The site on this target, a bacterial transcription factor of the ArsR/SmtB family, posed a problem of mixed chemistry. It was largely helical, with leucines, alanines and aromatic rings lying among charged side chains, so a binder had to cover nonpolar surface while accommodating the charges beside it.

Target sequence: MVEQLNDLDATFGALSDPSRRAMLAELTLGERSVSDLAAPLSMSLAGASKHVQVLERAGLVRRRKHGRQQMIALDAARLKRAHDWLDKYRVFWSSAHYALEQALKEEKSDEHGRSA

Starting design, a 68-residue minibinder: SKSEPEKILETSVARVKETNKRVEKLIKKIEKKGGGSPFMIAKVKLLATFLNIRNLWPAVEAREAIDQ

The two are predicted to dock like this:
């Protein structure tokens, strides 16, 4: 049980950065090279490589050889554990998440309402 | 044309990115008002992380279904 909590800590630590969360989202669309990840996230190749190393160390991605290139692929197992943990305890998070979602809706409505 | 799993993937990816963008704007509003504590900002960032994981999971499931 303690080792599973340490795995969750590593996963949540790696995913505390919005760029790394966006990288995982891109990887759901298919395997990507590091340069293919860097472009849509407006980051340098070196910066993207460092983020990929963080994700790889946390077990959230893995490298696969594709011809001469190294491709980055999503590894869902640790992400599944984090998702299952959040879902198991959703009663404890639900009111805070509802409040955040309402605040995000107000941000979107303010943006569109100001377009006049 | 795109299959249903591919539509789910694109929708979930777009939702994750849009959520990150909106959360950044919310944090800036909190900081600009001067009433937000560092604790409140940390709570927003943590909840944004959890929300993104929940929003990303339908895409992960769709990808696994495609790859089987």
């Amino acid at each position: 049980m303690v080792e599973q909590l340490n795995d969750l800590d590593a996963t949540f630590g790696a995913l505390s950065d919005p760029s790394r969360r966006a990288m995982l989202a891109e990887l759901t669309l298919g395997e990507r090279s590091v340069s293919d990840l860097a472009a849509p996230l407006s980051m340098s190749l070196a910066g993207a490589s460092k983020h990929v190393q963080v994700l790889e160390r946390a077990g959230l991605v893995r490298r696969r050889k594709h011809g001469r290139q190294q491709m980055i692929a999503l590894d869902a197992a640790r992400l599944k554990r984090a998702h299952d943990w959040l879902d198991k305890y959703r009663v404890f998070w639900s009111s805070a998440h509802y409040a955040l979602e309402q605040a995000l809706k107000e941000e979107k409505s303010d943006e569109h309402g100001r377009s006049a | 044309s795109k299959s249903e799993p591919e539509k789910i993937l694109e929708t979930s990816v777009a939702r994750v990115k849009e959520t990150n963008k909106r959360v950044e704007k919310l944090i800036k509003k909190i900081e600009k008002k001067g009433g937000g504590s560092p604790f409140m900002i940390a709570k927003v960032k943590l909840l944004a992380t959890f929300l993104n994981i929940r929003n990303l999971w339908p895409a992960v499931e769709a990808r696994e279904a495609i790859d089987q």

The binder's first helix ran past target Pro18, Ala25 and Glu26 and on toward Leu104 and Glu107. Its second helix faced a nonpolar stretch that included target Leu15, Leu79, Leu86 and Trp93. All structures and binding outcomes here came from computation, not from measurement. Each candidate was built on the baseline, the best design up to that point, and compared with it.

## Candidate 1: Lys17Tyr

Lys17Tyr, in the binder's first helix, gave a predicted gain. The lysine had rested against target Glu26 and formed a salt bridge with it. Tyrosine kept that partner through a hydrogen bond and also reached target Ala22 and Leu41. Its ring probably suited this partly nonpolar patch by covering more surface while still offering the glutamate a polar group. This became the baseline.

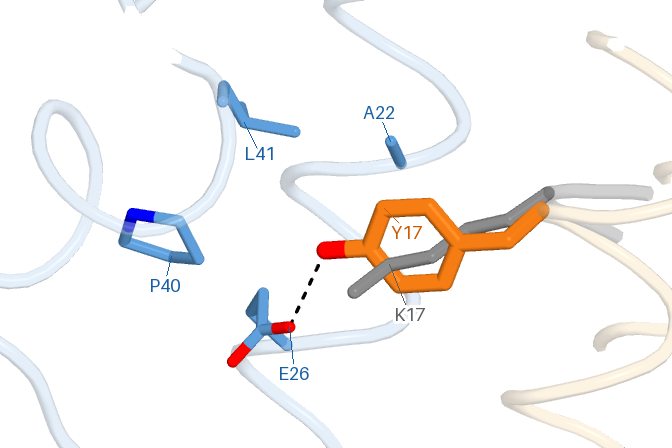
Lys17Tyr beside target Ala22, Glu26, Pro40 and Leu41, with the old side chain gray, the new one orange and target residues blue. These views use one predicted model apiece and draw its polar contacts as dashes; some don't hold up in repeat predictions, and the text doesn't count them.

## Candidate 2: Lys29Arg

Lys29Arg was expected to neither help nor hurt. In the first helix, the lysine had paired with target Asp110, whereas arginine formed salt bridges with both Glu107 and Asp110. Either residue supplied a positive charge to this acidic patch, and extra pairing in an exposed spot may have been worth little. The baseline kept lysine.

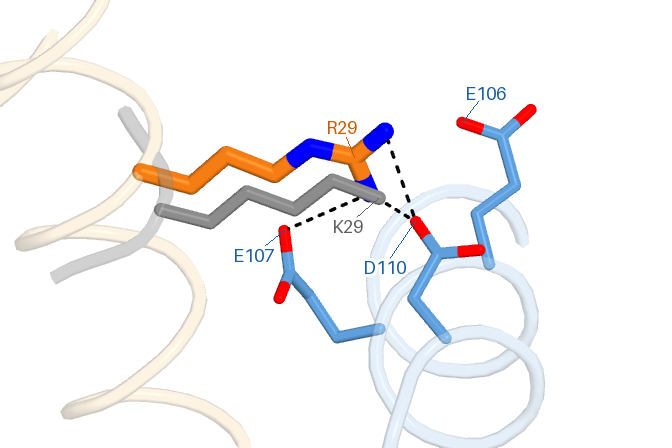
Lys29Arg near target Glu106, Glu107 and Asp110.

## Candidate 3: Val23Ile + Leu26Val

Val23Ile + Leu26Val produced a predicted loss and was dropped. Both positions lay in the first helix, where isoleucine at 23 only grazed target Leu104, as valine had. Binder Leu26 had leaned on target Ala103 and Leu104, but the shorter valine met Glu107 instead. Reduced nonpolar cover, or valine's weaker preference for helices, could have been the cost, although neither mutation was tested alone.

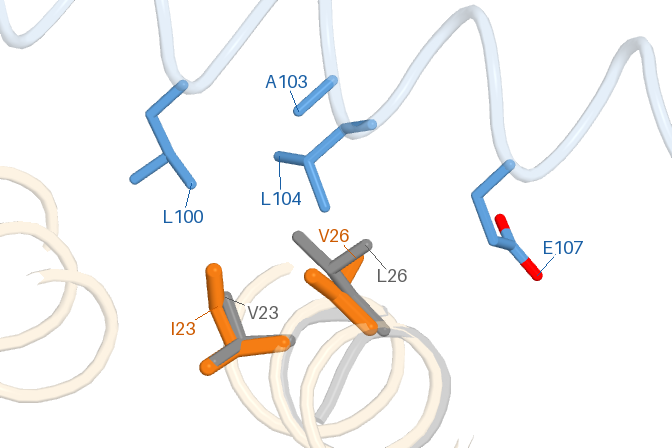
Val23Ile + Leu26Val facing target Leu100, Ala103, Leu104 and Glu107.

## Candidate 4: Leu9Ile + Ala48Met

Leu9Ile + Ala48Met was computed to be strongly unfavorable. Isoleucine at 9 kept the leucine's contacts with target Thr28 and Leu29. In the second helix, Ala48 had just brushed target Arg21 and Leu100, and methionine pressed against Arg21. The larger side chain may have crowded a tight space, but the contacts did not explain so large a loss or show which mutation caused it. Neither was kept.

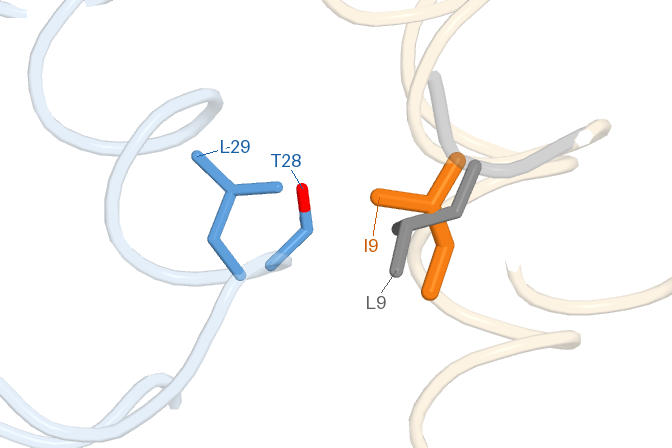
Leu9Ile next to target Thr28 and Leu29.

## Candidate 5: Arg22Lys + Pro58Arg

Arg22Lys + Pro58Arg was expected to help, and it joined Tyr17 in the baseline. Binder Arg22 had lain against target Lys108; lysine settled on Leu104, although its charge remained near that of Lys108. Neither residue at 58 made lasting contact with the target.

Proline lacks the backbone NH needed for helical hydrogen bonding, so its removal may have steadied the second helix. Along that helix, binder Leu47, Leu56 and Trp57 picked up target His97, Arg21 and Ala76, respectively, while Phe50 left Phe12 and Asn52 drew back from Arg21. The gain could be credited only to the pair.

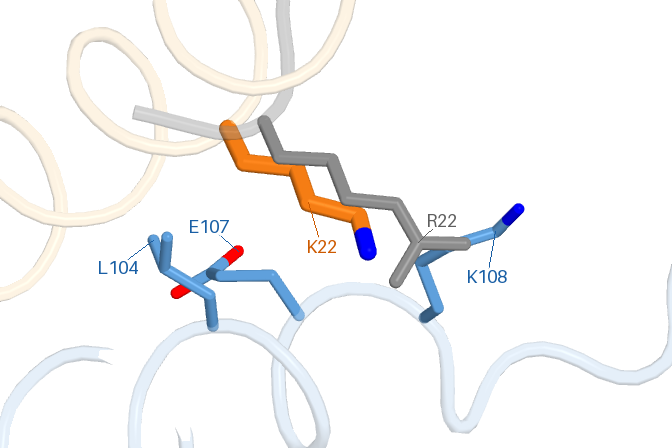
Arg22Lys among target Leu104, Glu107 and Lys108.

## Candidate 6: Leu47Glu + Leu56Arg

Leu47Glu + Leu56Arg brought a large predicted loss and was discarded. The variant could not be placed reliably on the target, so its contacts were unknown. In the second helix, Leu47 had covered target Ala96, His97 and Leu100, and Leu56 had nestled among Arg21, Leu24, Ala25 and Leu79. Putting charges into these mostly nonpolar sites was probably costly, with possible repulsion between the new arginine and target Arg21, but either mutation might have dominated.

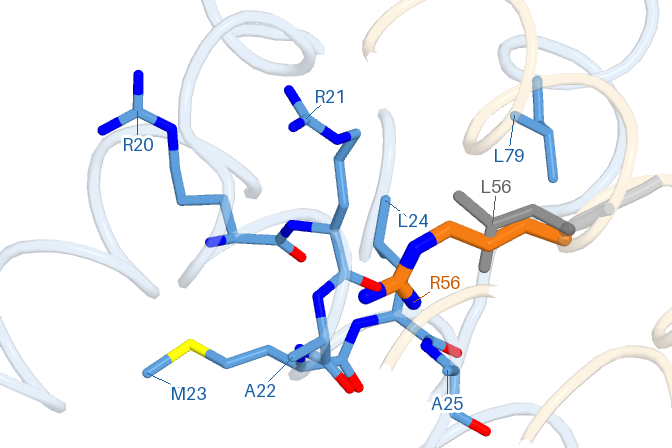
Leu56Arg, laid onto the earlier design's pose, amid target Arg21, Leu24, Ala25 and Leu79.

## Candidate 7: Leu47Val

Leu47Val was computed to be neutral. Valine reached the same target residues as leucine, Ala96, His97 and Leu100, which suggested that a smaller nonpolar side chain could serve this patch. Leucine stayed in the baseline.

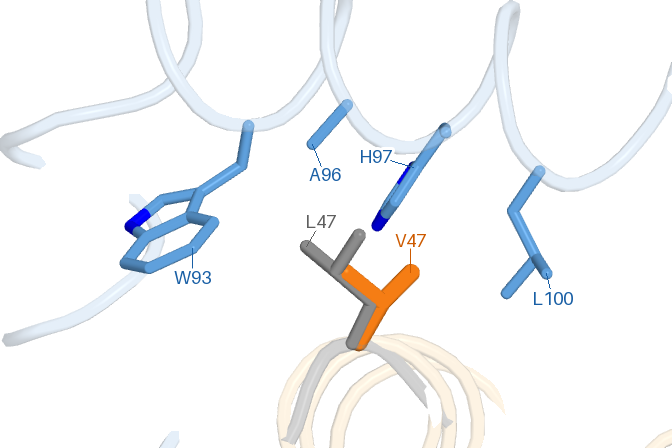
Leu47Val against target Trp93, Ala96, His97 and Leu100.

## Candidate 8: Glu18Ile + Leu47Ile

With Glu18Ile + Leu47Ile, the prediction showed no clear gain or loss. Isoleucine at 18, in the first helix, gave up the glutamate's salt bridge to target Lys108 and found no stable partner. Isoleucine at 47 retained target His97 and Leu100 but lost Ala96. The salt bridge appeared dispensable, unless the mutations offset each other. Neither was adopted.

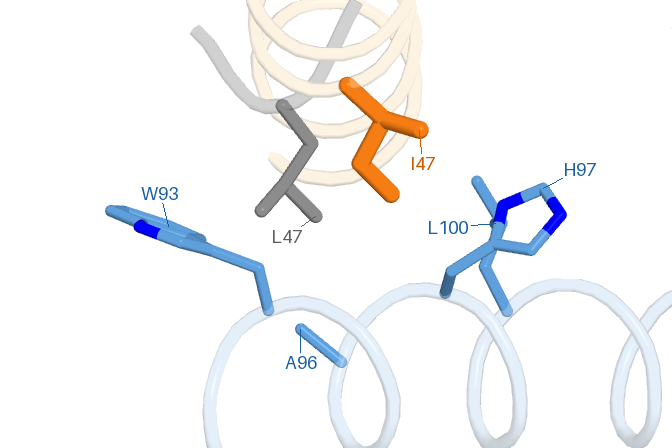
Leu47Ile alongside target Trp93, Ala96, His97 and Leu100.

## Candidate 9: Asn20Asp

Asn20Asp left predicted binding about where it was. From the first helix, asparagine had hydrogen-bonded to target Arg21 and the backbone of Pro18. Aspartate still touched Pro18 and formed a salt bridge with Arg21, but it could not donate the backbone hydrogen bond. The exchange seemed roughly even, and asparagine remained.

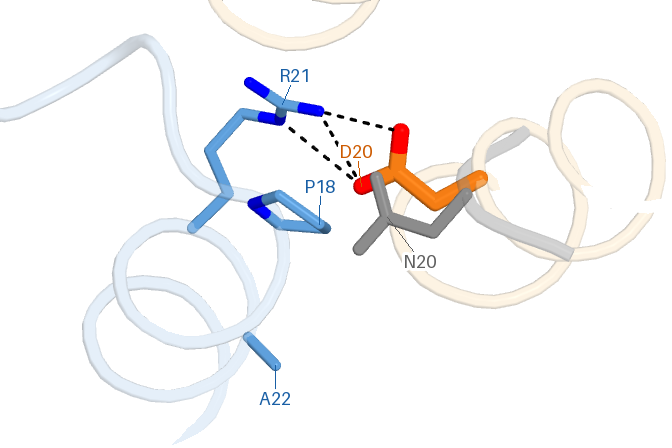
Asn20Asp by target Pro18, Arg21 and Ala22.

## Candidate 10: Leu47Met + Phe50Ile

Leu47Met + Phe50Ile was computed to make little difference and was not carried forward. Methionine at 47 kept target Ala96 and Leu100 while trading His97 for Trp93. One helical turn along, isoleucine at 50 met target Leu86 and Trp93, as phenylalanine had. This region apparently accepted nonpolar side chains of several shapes, with or without a ring.

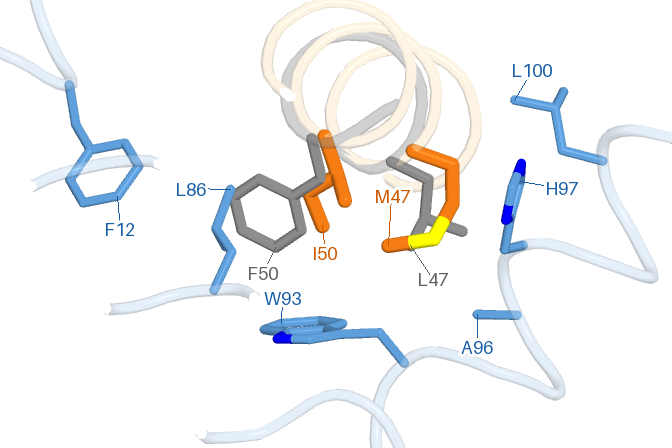
Leu47Met + Phe50Ile with target Phe12, Leu86, Trp93, Ala96, His97 and Leu100.

## Candidate 11: Lys29Arg + Leu51Gln

Lys29Arg + Leu51Gln yielded no appreciable predicted change. Arginine kept the salt bridge that binder Lys29 now made with target Glu107 and added Asp110. In the second helix, Leu51 had only skimmed target His97 and Glu101, while glutamine hydrogen-bonded to Glu101. The new polar interactions may merely have replaced ones with water. The baseline stood.

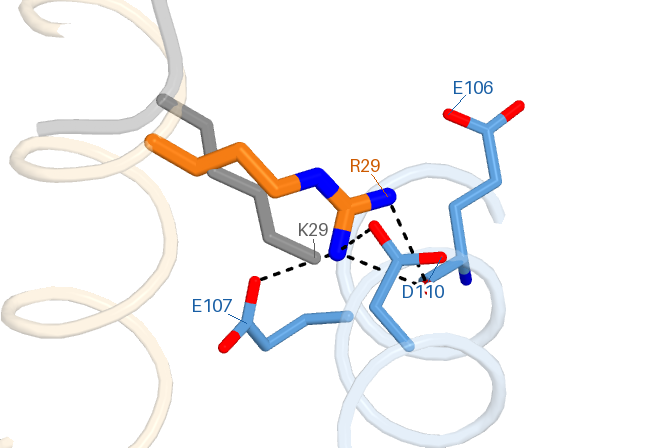
Lys29Arg opposite target Glu106, Glu107 and Asp110.

## Candidate 12: Lys22Arg + Asn52Ala

Lys22Arg + Asn52Ala was expected to have little effect and was set aside. The restored arginine moved from target Leu104 to Lys108, still close to a like charge. Alanine at 52, in the second helix, sat against target Arg21, which asparagine had scarcely reached. Tolerance of the reversal hinted that Pro58Arg had mattered more in candidate 5, though Asn52Ala could have masked a cost.

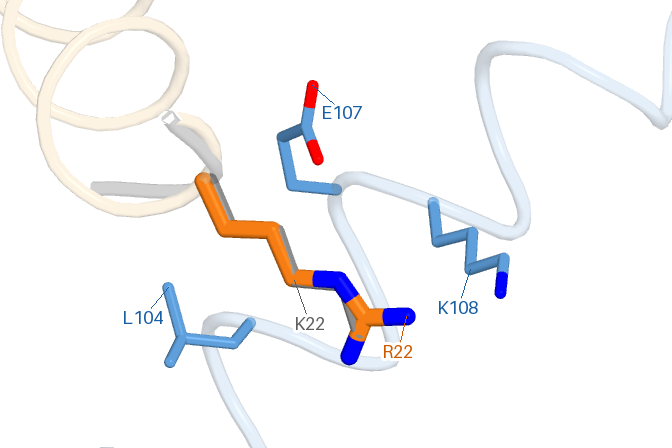
Lys22Arg near target Leu104, Glu107 and Lys108.

## Candidate 13: Glu64Asp

The computed effect of Glu64Asp was negligible. Late in the second helix, neither acidic side chain engaged the target consistently, so shortening it probably changed little. Binder Trp57 lost contact with target Ala76 at no evident cost. Glutamate was retained.

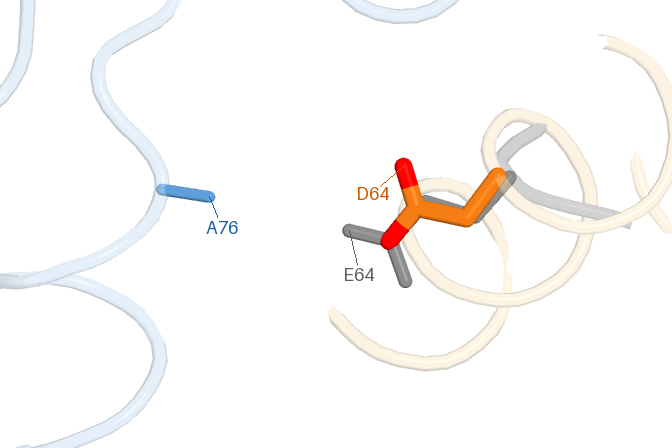
Glu64Asp shown with target Ala76.

## Candidate 14: Lys29Arg

Lys29Arg, tried alone on the current baseline, was computed to be neutral. Arginine lay along target Glu107 and formed a salt bridge with it, just as lysine did. The two basic residues appeared interchangeable here, and lysine stayed.

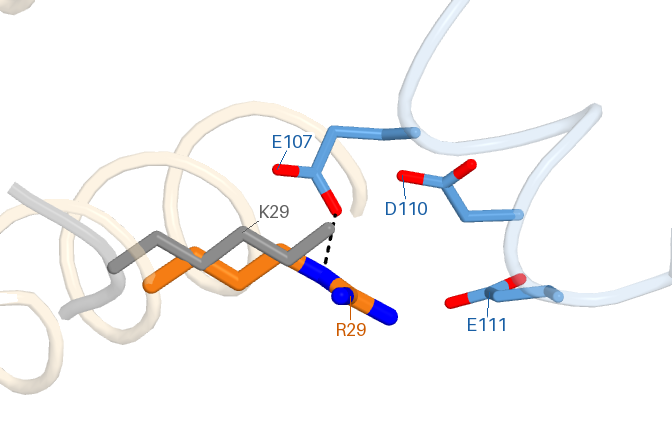
Lys29Arg beside target Glu107, Asp110 and Glu111.

## Candidate 15: Lys22Trp + Arg63Trp

Lys22Trp + Arg63Trp was expected to hurt badly and was rejected. Tryptophan at 22 kept target Leu104 and lay against Lys108 without the like-charge clash. Near the end of the second helix, Arg63 had hydrogen-bonded to the backbone of target Leu29, whereas tryptophan made only glancing contact with Thr28. Losing that bond was a plausible cause, as was poor accommodation of either bulky ring; the effects were not separated.

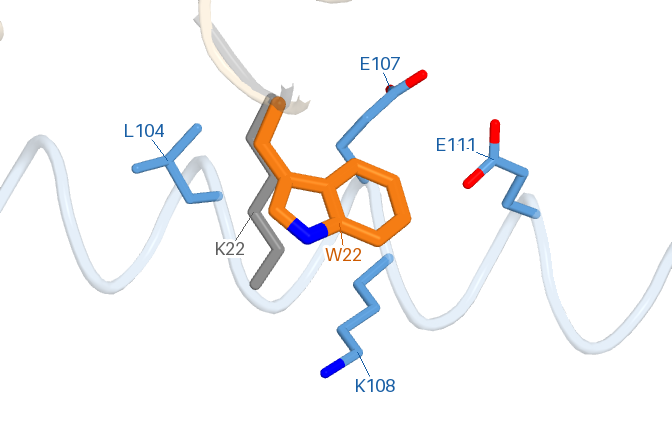
Lys22Trp facing target Leu104, Glu107, Lys108 and Glu111.

## Candidate 16: Thr49Leu

For Thr49Leu, the prediction was essentially unchanged. In the second helix, threonine had touched target Leu15 and hydrogen-bonded to Arg21. Leucine lay against both but could not make that bond, and binder Asn20 also lost its bond to Arg21. Added nonpolar contact may have balanced these losses. The baseline kept threonine.

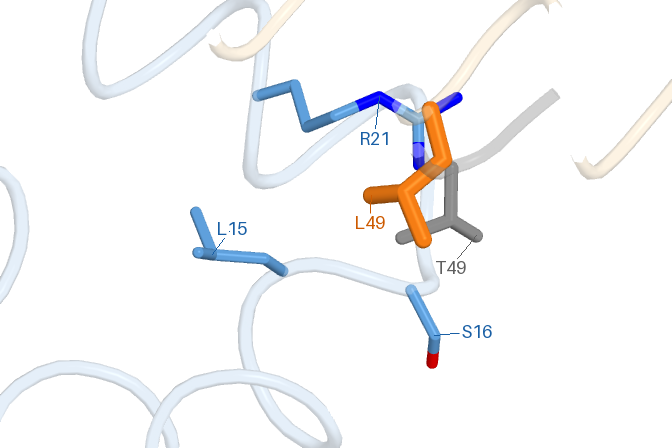
Thr49Leu next to target Leu15, Ser16 and Arg21.

## Candidate 17: Glu18Met + Phe50Tyr

Glu18Met + Phe50Tyr came out neither favorable nor unfavorable in the computation and was not retained. Methionine at 18 gave up the salt bridge to target Lys108 and had no persistent contact, again suggesting that the bridge mattered little. Tyrosine at 50 matched phenylalanine's contacts with target Leu86 and Trp93, with no apparent benefit from its hydroxyl.

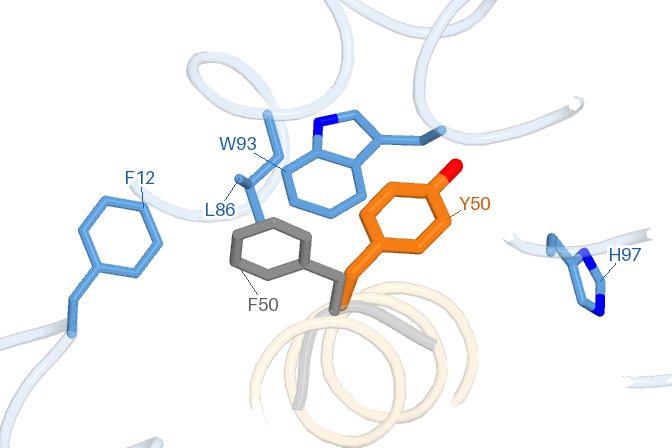
Phe50Tyr among target Phe12, Leu86, Trp93 and His97.

## The binder and its site

The best design overall was candidate 5, carrying Lys17Tyr + Arg22Lys + Pro58Arg. It showed a large predicted gain over the start, and its interface was modelled with confidence.

Final sequence: SKSEPEKILETSVARVYETNKKVEKLIKKIEKKGGGSPFMIAKVKLLATFLNIRNLWRAVEAREAIDQ

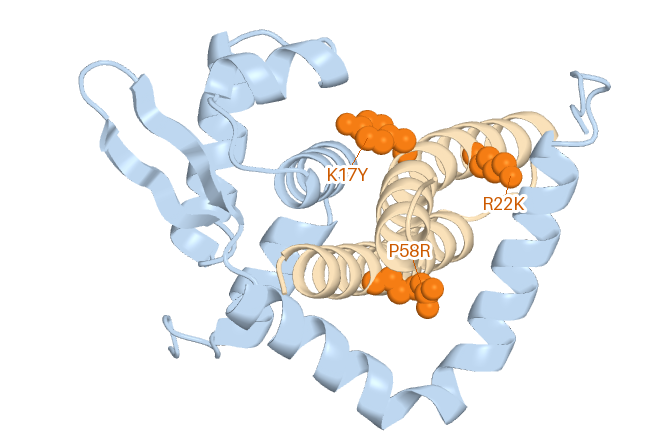
The whole final complex, with the target pale blue, the binder pale orange and side chains that differ from the start as orange spheres.

The predictions favored a nonpolar face on the binder's second helix. Leu47 and Phe50 covered the region from target Leu86 to Leu100, and both accepted other hydrophobic side chains. Ile53 met target Phe12, Leu15 and Leu86, Leu56 sat by Leu24 and Leu79, and Trp57 lay along Leu79 to His83, although Ile53 and Trp57 were never varied. This helix may also have benefited from having no proline at 58.

On the first helix, the clearest predicted preference was for tyrosine over lysine at 17, with its ring by target Ala22 and Leu41 and a hydrogen bond to Glu26. Binder Leu9, Val13 and Val16 covered the surface around target Ala25 and Leu29. Asparagine or aspartate at 20 suited target Arg21, as did threonine or leucine at 49, and either lysine or arginine at 29 suited Glu107. Extra salt bridges brought no clear predicted gain.

The predictions favored keeping Arg63 at the target backbone, Leu26 in place and position 48 small, though each inference rested on paired mutations. The combinations to avoid were charges at 47 and 56, tryptophans at 22 and 63, Leu9Ile + Ala48Met and, less severely, Val23Ile + Leu26Val.